Q: The target is the minor tail protein of Smoothievirus, or possibly one domain of it: MTAYAQLNHPEVRVDGNYVVPFNDLIGLIPAEVSAGMDLQVRVPRSGLRGLGRVFEIDYYARQLTIDVEWINVEVKA

The starting binder is a nanobody, numbered sequentially along its chain: EVQLVESGGGTVQPGGSLRLSCEVSGTIYKINPMGWDRQAPGKQRELVATIFPGGYTNYADSVKGRFAISRDKDKNTVYLEMNNLKPEDTAVYYCDVVLRERRGSRGRRSWGQGTQVTVSS

Co-folded model of the target and the binder:
Amino acid sequence: MTAYAQLNHPEVRVDGNYVVPFNDLIGLIPAEVSAGMDLQVRVPRSGLRGLGRVFEIDYYARQLTIDVEWINVEVKA
Amino acid sequence: EVQLVESGGGTVQPGGSLRLSCEVSGTIYKINPMGWDRQAPGKQRELVATIFPGGYTNYADSVKGRFAISRDKDKNTVYLEMNNLKPEDTAVYYCDVVLRERRGSRGRRSWGQGTQVTVSS
């Protein structure tokens, strides 16, 4: 089982961070997330992947703010 | 401290070409991703092109097939080759990157002063 944050519109940059609604957490629930935690990031549209770090959890807005370091993805030709 | 310097702007006729360059200097751990935005007078700033690690690129629909983004692997330099320029491409173009200045630091979006591109007859 692989837990990750899903980014549905990944090419828009906002202050170097991305906002992930709780419903876009895959394989984990909001109660399992804490500030400073690392999690995998996947972009279904493009296949991009990244290593995310949680900087803020907003329980009223039901979303995370994560910082993503994008990784090289070797794509078959 | 970090500096971004855009260059390559100018005035060209419709159908012309320009090549924009952006060099990022200073104490930098990583830059990921790198890209270009533009803003025309009275309009909202819009994403033009982004390049990610591994060479994945993304373009605004209005520039696909005409613009090409590339990156120098050994330098913190990104390029935008603009071909078949149209009057609607007239804007200030900004190098727009996400920086990390230290290992473990939060990524920070940063952009330069911009370079003017004017397409007119």

How does it sit?

A: Binder CDR1 meets target Glu69 and Trp70, and CDR2 lies over target Glu11, Leu48, Trp70 and Asn72. CDR3 forms salt bridges with target Arg13 and Asp67. All structures and binding outcomes here come from computation, not measurement. Each step mutates the incumbent, the best binder so far.

Q: In CDR1, Asn32 packs against target Trp70 and hydrogen-bonds to its backbone. In CDR3, Arg100 pairs with target Asp67 and touches Glu69. Does Asn32Ile + Arg100Tyr strengthen the hold?

A: No, predicted binding gets much weaker, with no reliable pose. Isoleucine has no side-chain hydrogen bond to offer and tyrosine no positive charge, so either could be responsible.

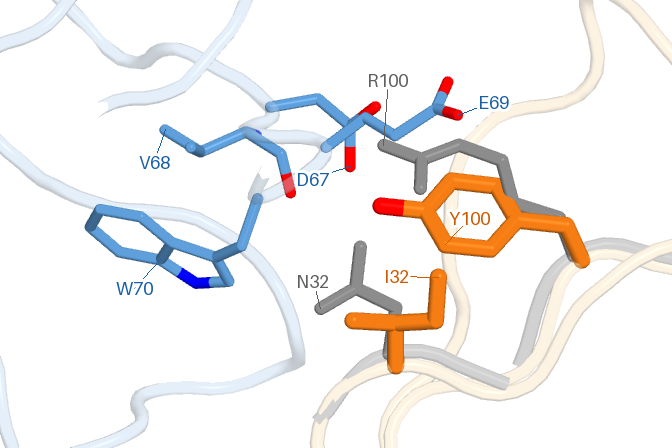
Asn32Ile + Arg100Tyr, laid onto the incumbent's pose near target Asp67, Glu69 and Trp70, with old side chains gray, new ones orange and the target blue. Each close-up shows one of several predicted models, with close polar atoms joined by dashes; the description keeps to bonds found in a majority of the models.

Q: Would Asn32His + Met34Trp, replacing that same asparagine and a neighbor with no steady target contact, compromise the hold?

A: Yes, a weaker hold is predicted, and the placement is uncertain. Two larger rings may distort CDR1.

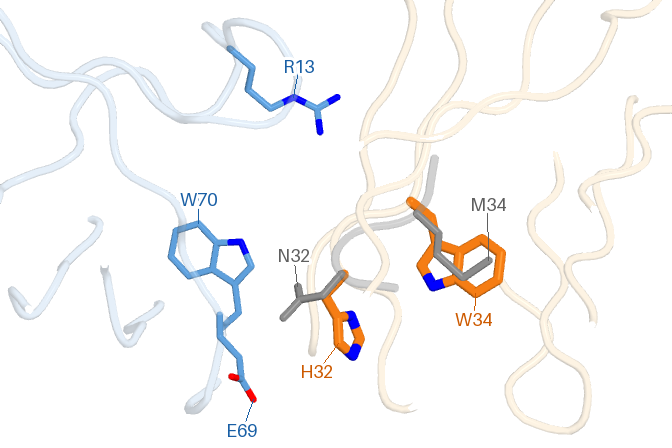
Asn32His + Met34Trp near target Arg13, Glu69 and Trp70.

Q: Pro33 rests on target Arg13 and Trp70, and Val98 on target Arg13 and Gly16. Would Pro33Leu + Val98His make a stronger or weaker binder?

A: Weaker, by prediction, without a dependable pose. Both add bulk beside target Arg13 and might crowd it.

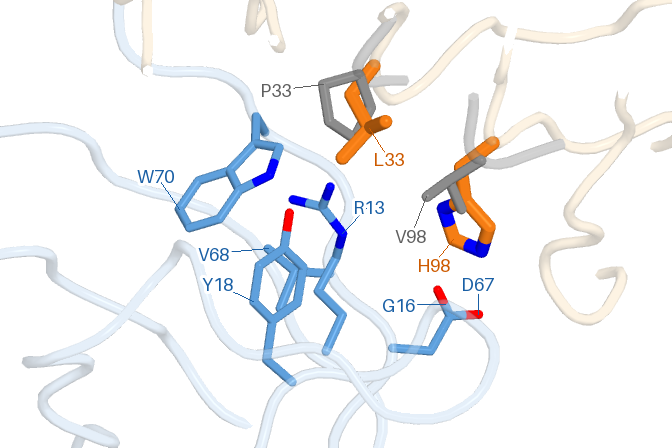
Pro33Leu + Val98His near target Arg13, Gly16 and Trp70.

Q: CDR2's Asn58 lies against target Glu11. Is binding enhanced by Asn58Thr?

A: Yes, predicted binding is enhanced, and this becomes the incumbent. Threonine keeps that contact, while binder Arg109 leaves target Asp15. The contacts do not explain the gain.

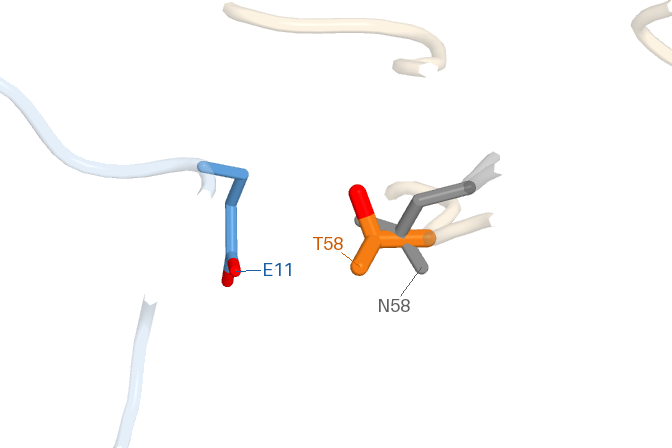
Asn58Thr beside target Glu11.

Q: Pro33 now touches target Trp70, Thr58 touches target Glu11, and Leu99 has no steady partner. Which way does Pro33Arg + Thr58Gly + Leu99Ala shift affinity?

A: Sharply downward, in the prediction, and no pose is trustworthy. Arginine could repel target Arg13, or glycine could loosen CDR2.

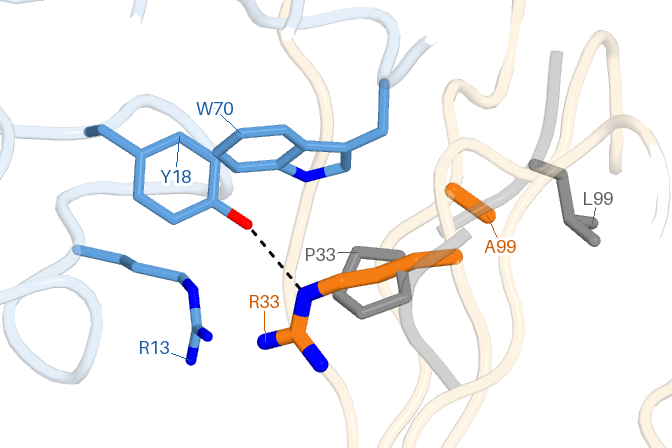
Pro33Arg and Leu99Ala near target Arg13, Tyr18 and Trp70.

Q: CDR3's Arg106 hydrogen-bonds to target Asn17 and packs against Phe55 and Asp67. How does Arg106Gly fare against the incumbent?

A: It is predicted to fare much worse, with no settled pose. Glycine removes those side-chain contacts and probably makes the loop floppier.

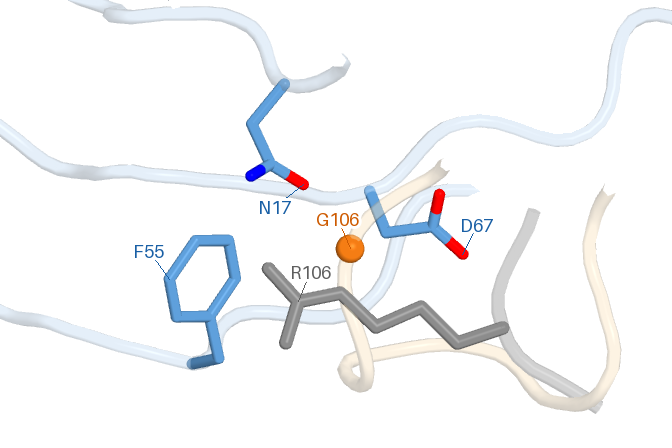
Arg106Gly, laid onto the incumbent's pose near target Asn17, Phe55 and Asp67.

Q: Gly54 and Gly107 make backbone hydrogen bonds to target Asn72 and Asp67, respectively. Does Gly54Leu + Gly107Ala strengthen binding?

A: No, modelled binding is far weaker and the pose unresolved. Glycine allows tight approaches and unusual backbone angles, which either site might need.

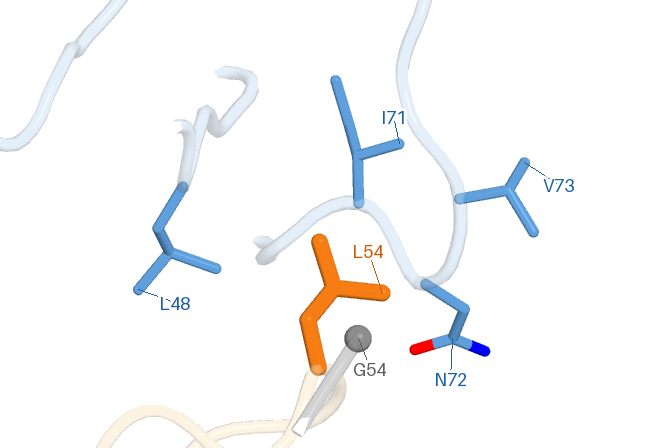
Gly54Leu near target Leu48, Asn72 and Val73.

Q: Asn32 still bonds to target Trp70's backbone, Val98 touches target Arg13, and Arg102 has no steady contact. Would Asn32Asp + Val98Asn + Arg102Ser compromise the hold?

A: Unlikely; the predicted hold tightens greatly, making this the incumbent. Asn98 hydrogen-bonds to target Arg13 and the Gly16 backbone. Asp32 packs on target Trp70 without the old bond, and Ser102 stays free. Binder Tyr29 gains a hydrogen bond to target Glu69 and Tyr56 reaches target Val43, while Pro33 leaves target Trp70 and Phe52 leaves target Glu11. An amide plausibly suits the polar patch around Arg13, but the mutations share the credit.

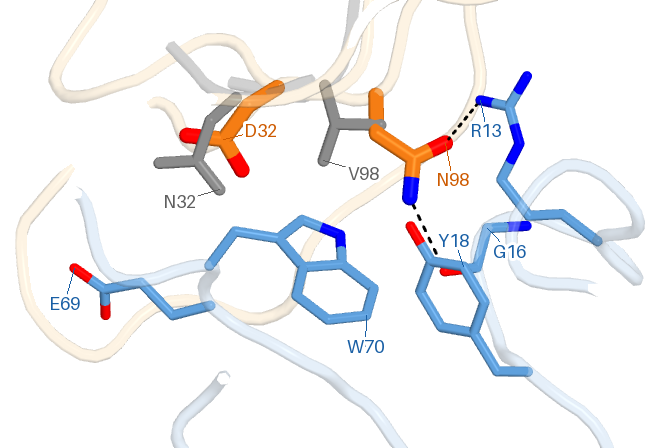
Asn32Asp and Val98Asn near target Arg13, Gly16 and Trp70.

Q: With Asn98 bonded to target Arg13 and Gly16, would Asn98Tyr give a stronger or weaker binder?

A: Much weaker, as modelled. Tyrosine still touches target Gly16 and bonds to Asp67, but loses both of asparagine's bonds. Binder Arg109 also lets go of target Arg13's backbone. Despite new contacts elsewhere, the site seems to prefer a compact polar group.

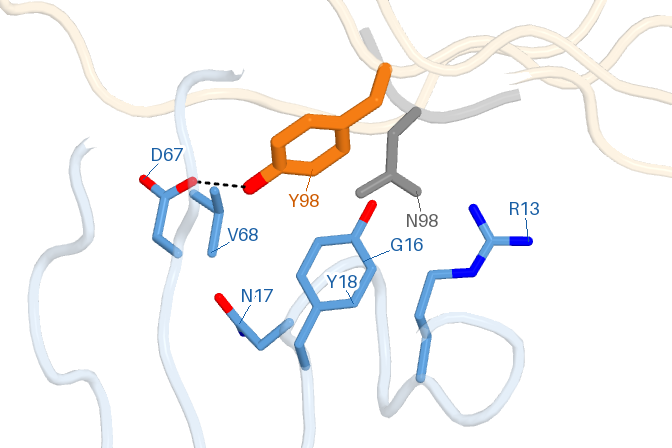
Asn98Tyr near target Arg13, Gly16 and Asp67.

Q: CDR1's Tyr29 hydrogen-bonds to target Glu69. Is binding enhanced by Tyr29Ser?

A: No, predicted binding is greatly diminished. Serine makes no steady contact, and CDR3 rearranges, with Arg106 and Gly107 leaving target Asp67. The ring may help position the loops, beyond supplying a hydrogen bond.

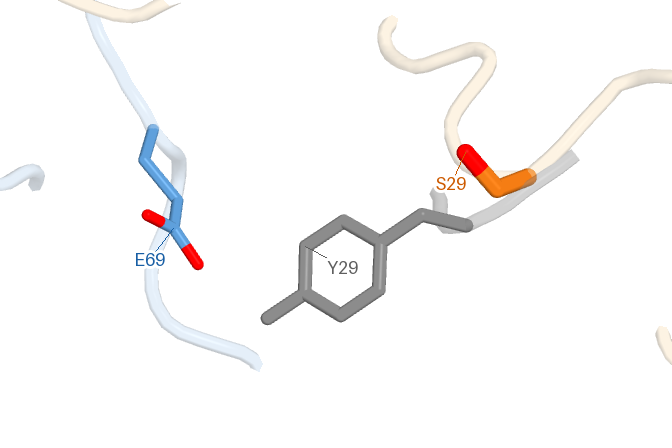
Tyr29Ser near target Glu69.

Q: Lys30 forms a salt bridge with target Glu69 and bonds to the Trp70 backbone. Which way does Lys30Ser move affinity?

A: Computed affinity drops steeply. Serine holds neither partner, and binder Pro53, Thr58 and Asn98 lose contacts too. Lysine's reach and charge probably anchor the binder to this strand.

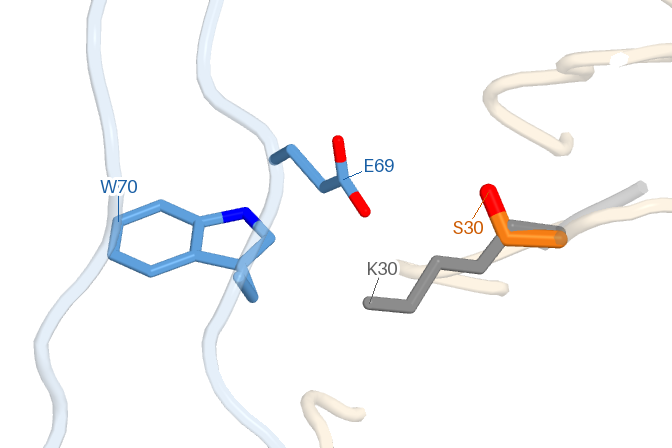
Lys30Ser near target Glu69 and Trp70.

Q: Tyr29 bonds to target Glu69, Asp32 touches target Trp70, and Phe52 nestles among target Pro10, Leu48 and Trp70. How does Tyr29Phe + Asp32Gly + Phe52Thr compare?

A: It fares far worse in the prediction, with no credible pose. Threonine probably underfills that hydrophobic patch, though the CDR1 mutations may contribute.

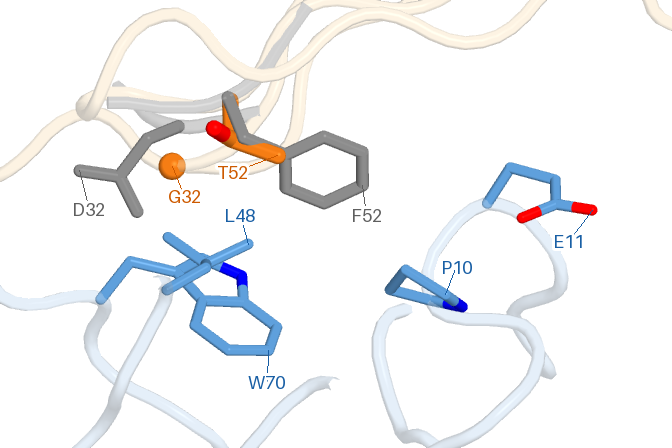
Asp32Gly and Phe52Thr, laid onto the incumbent's pose near target Pro10, Leu48 and Trp70.

Q: Arg100 pairs with target Asp67, bonds to the Val68 backbone and touches Glu69. Gly107's backbone also bonds to target Asp67. Does Arg100Glu + Gly107Tyr strengthen the hold?

A: No, a much weaker hold is expected, and no clear pose emerges. Glutamate would face an acidic strand, and tyrosine may obstruct the backbone's approach.

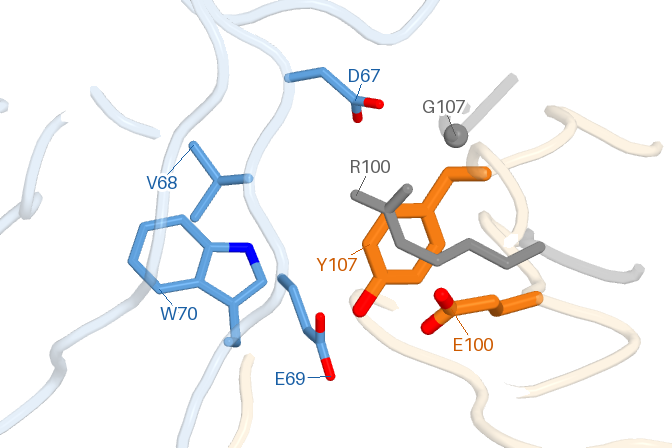
Arg100Glu + Gly107Tyr near target Asp67, Val68 and Glu69.

Q: Pro33 touches target Arg13, Pro53 touches target Trp70 and Asn72, and Arg100 holds the acidic strand. Would Pro33Tyr + Pro53His + Arg100Phe compromise binding?

A: Yes, severely, according to the model, which cannot place it reliably. Losing the salt bridge or swapping compact prolines for bulky rings could each explain that.

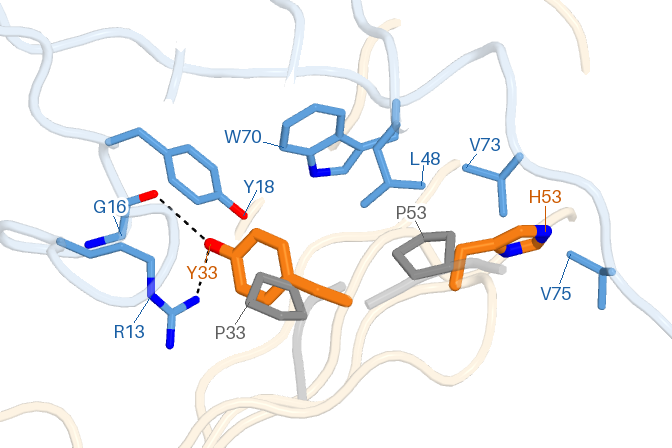
Pro33Tyr and Pro53His near target Arg13, Leu48 and Trp70.

Q: Gly54 now only grazes target Asn72, Thr58 touches target Glu11, and Arg106 lies against target Phe55 and Asp67. Is Gly54Asp + Thr58Ser + Arg106Asp stronger or weaker?

A: Far weaker by prediction, with an uncertain placement. Asp106 may be repelled by target Asp67, although its effect is not isolated.

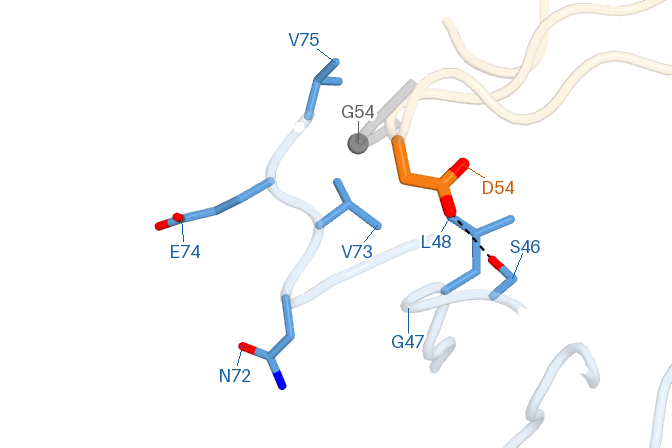
Gly54Asp near target Leu48, Asn72 and Glu74.

Q: Is binding enhanced by Gly54Leu alone, replacing the glycine that skims target Asn72?

A: Yes, computed binding improves, giving a new incumbent. Leucine packs against target Val73 and Glu74, and binder Pro53 gains target Leu48, apparently extending the hydrophobic contact. This casts suspicion on Gly107Ala in the earlier pairing, though the background has changed since.

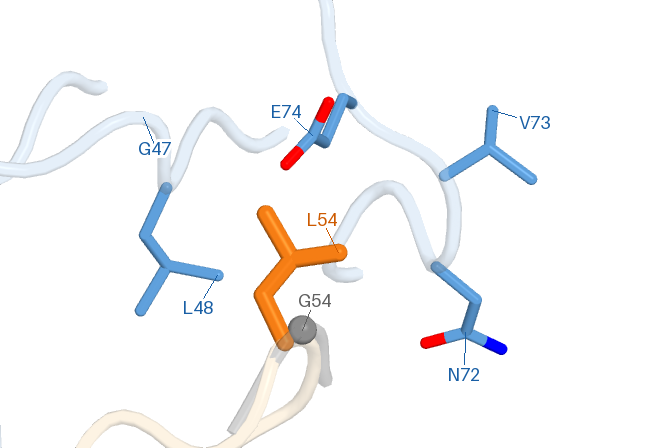
Gly54Leu near target Leu48, Val73 and Glu74.

Q: In CDR3, Leu99 has no steady partner and Arg108 just brushes target Gly16. Which way does Leu99Tyr + Arg108Lys shift affinity?

A: Upward, in the prediction, so both are kept. Neither gains a contact, but binder Asn98 adds a hydrogen bond to target Tyr18 while packing less on Gly16. Tyr29 loses its bond to target Glu69, so that bond looks dispensable, and Pro33 eases off target Arg13. The benefit may come indirectly from loop shape.

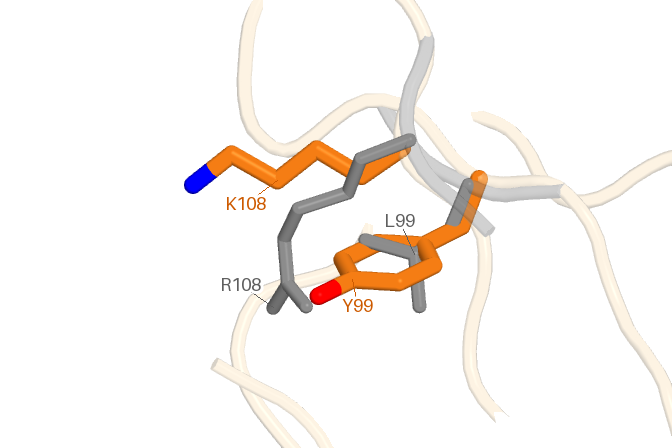
Leu99Tyr + Arg108Lys, with no target residue close enough to draw.

Q: Tyr29 lightly touches target Glu69, and Pro33 skims target Arg13, Tyr18 and Trp70. Tyr56 covers target Val43, Ser46 and Leu48. How does Tyr29Asp + Pro33Arg + Tyr56Leu fare?

A: Much worse, as predicted, with no convincing pose. The new charges would sit near like charges on the target, and leucine offers less surface than tyrosine. Any of these could matter.

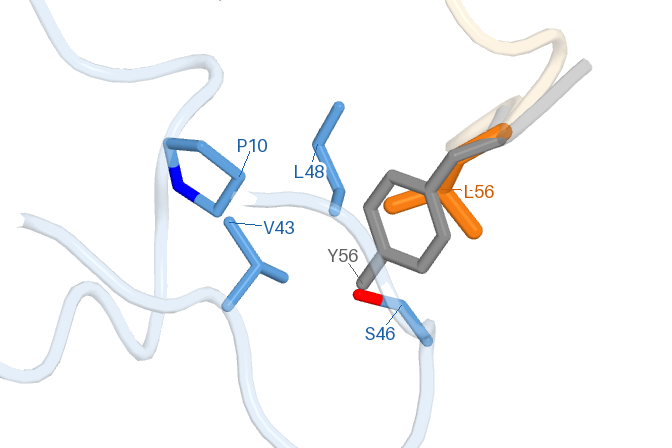
Tyr56Leu, laid onto the incumbent's pose near target Val43, Ser46 and Leu48.

Q: Lys30 grips target Glu69 and the Trp70 backbone, while Pro53 packs against target Leu48, Trp70 and Asn72. Does Lys30Arg + Pro53Glu strengthen binding?

A: No, predicted binding gets far weaker. The pose shifts, neither new residue finds a steady partner, and binder Leu54, Tyr56 and Asn98 lose contacts. Glutamate probably suits the hydrophobic patch poorly, and arginine may not reproduce lysine's fit.

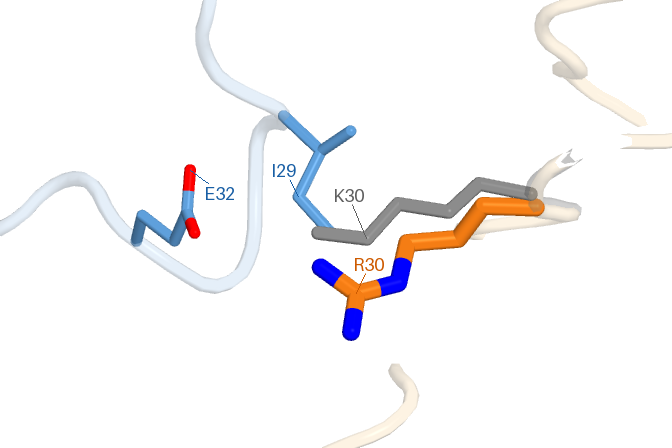
Lys30Arg near target Ile29 and Glu32, with the old binder laid onto the new pose.

Q: Which design comes out best?

A: The one carrying Asn32Asp + Gly54Leu + Asn58Thr + Val98Asn + Leu99Tyr + Arg102Ser + Arg108Lys. It has a confidently modelled interface and is predicted to bind far better than the start.

Its sequence is: EVQLVESGGGTVQPGGSLRLSCEVSGTIYKIDPMGWDRQAPGKQRELVATIFPLGYTTYADSVKGRFAISRDKDKNTVYLEMNNLKPEDTAVYYCDVNYRESRGSRGKRSWGQGTQVTVSS

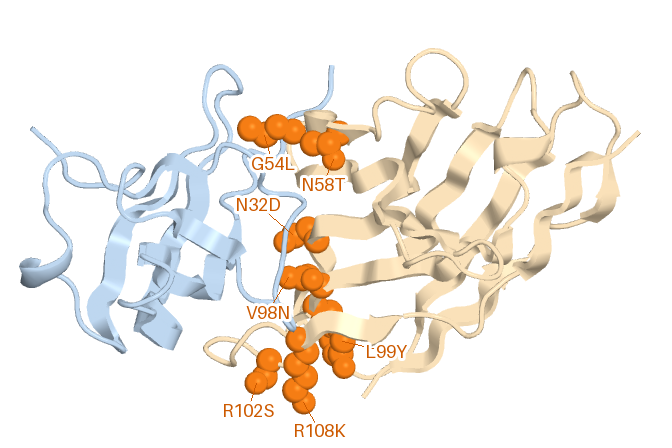
The final complex, with the target pale blue, the binder pale orange and side chains that differ from the start as orange spheres.

Q: What does this target want from a binder?

A: The predictions favor positive side chains along its acidic strand, with binder Lys30 at target Glu69 and Arg100 at target Asp67. Around target Arg13 they favor compact polar partners, binder Asp96 and Asn98. Over the target's Val43, Leu48, Trp70 and Val73, they favor hydrophobic and aromatic cover from binder Phe52, Pro53, Leu54 and Tyr56, with Thr58 beside target Glu11.

They disfavor serine at binder position 29 or 30, tyrosine at 98 and glycine at 106, even though Tyr29 and Arg106 make no steady contact in the final model. Replacing binder Pro33, Pro53, Arg100 or Gly107 also looks risky, but that evidence comes only from combined mutations.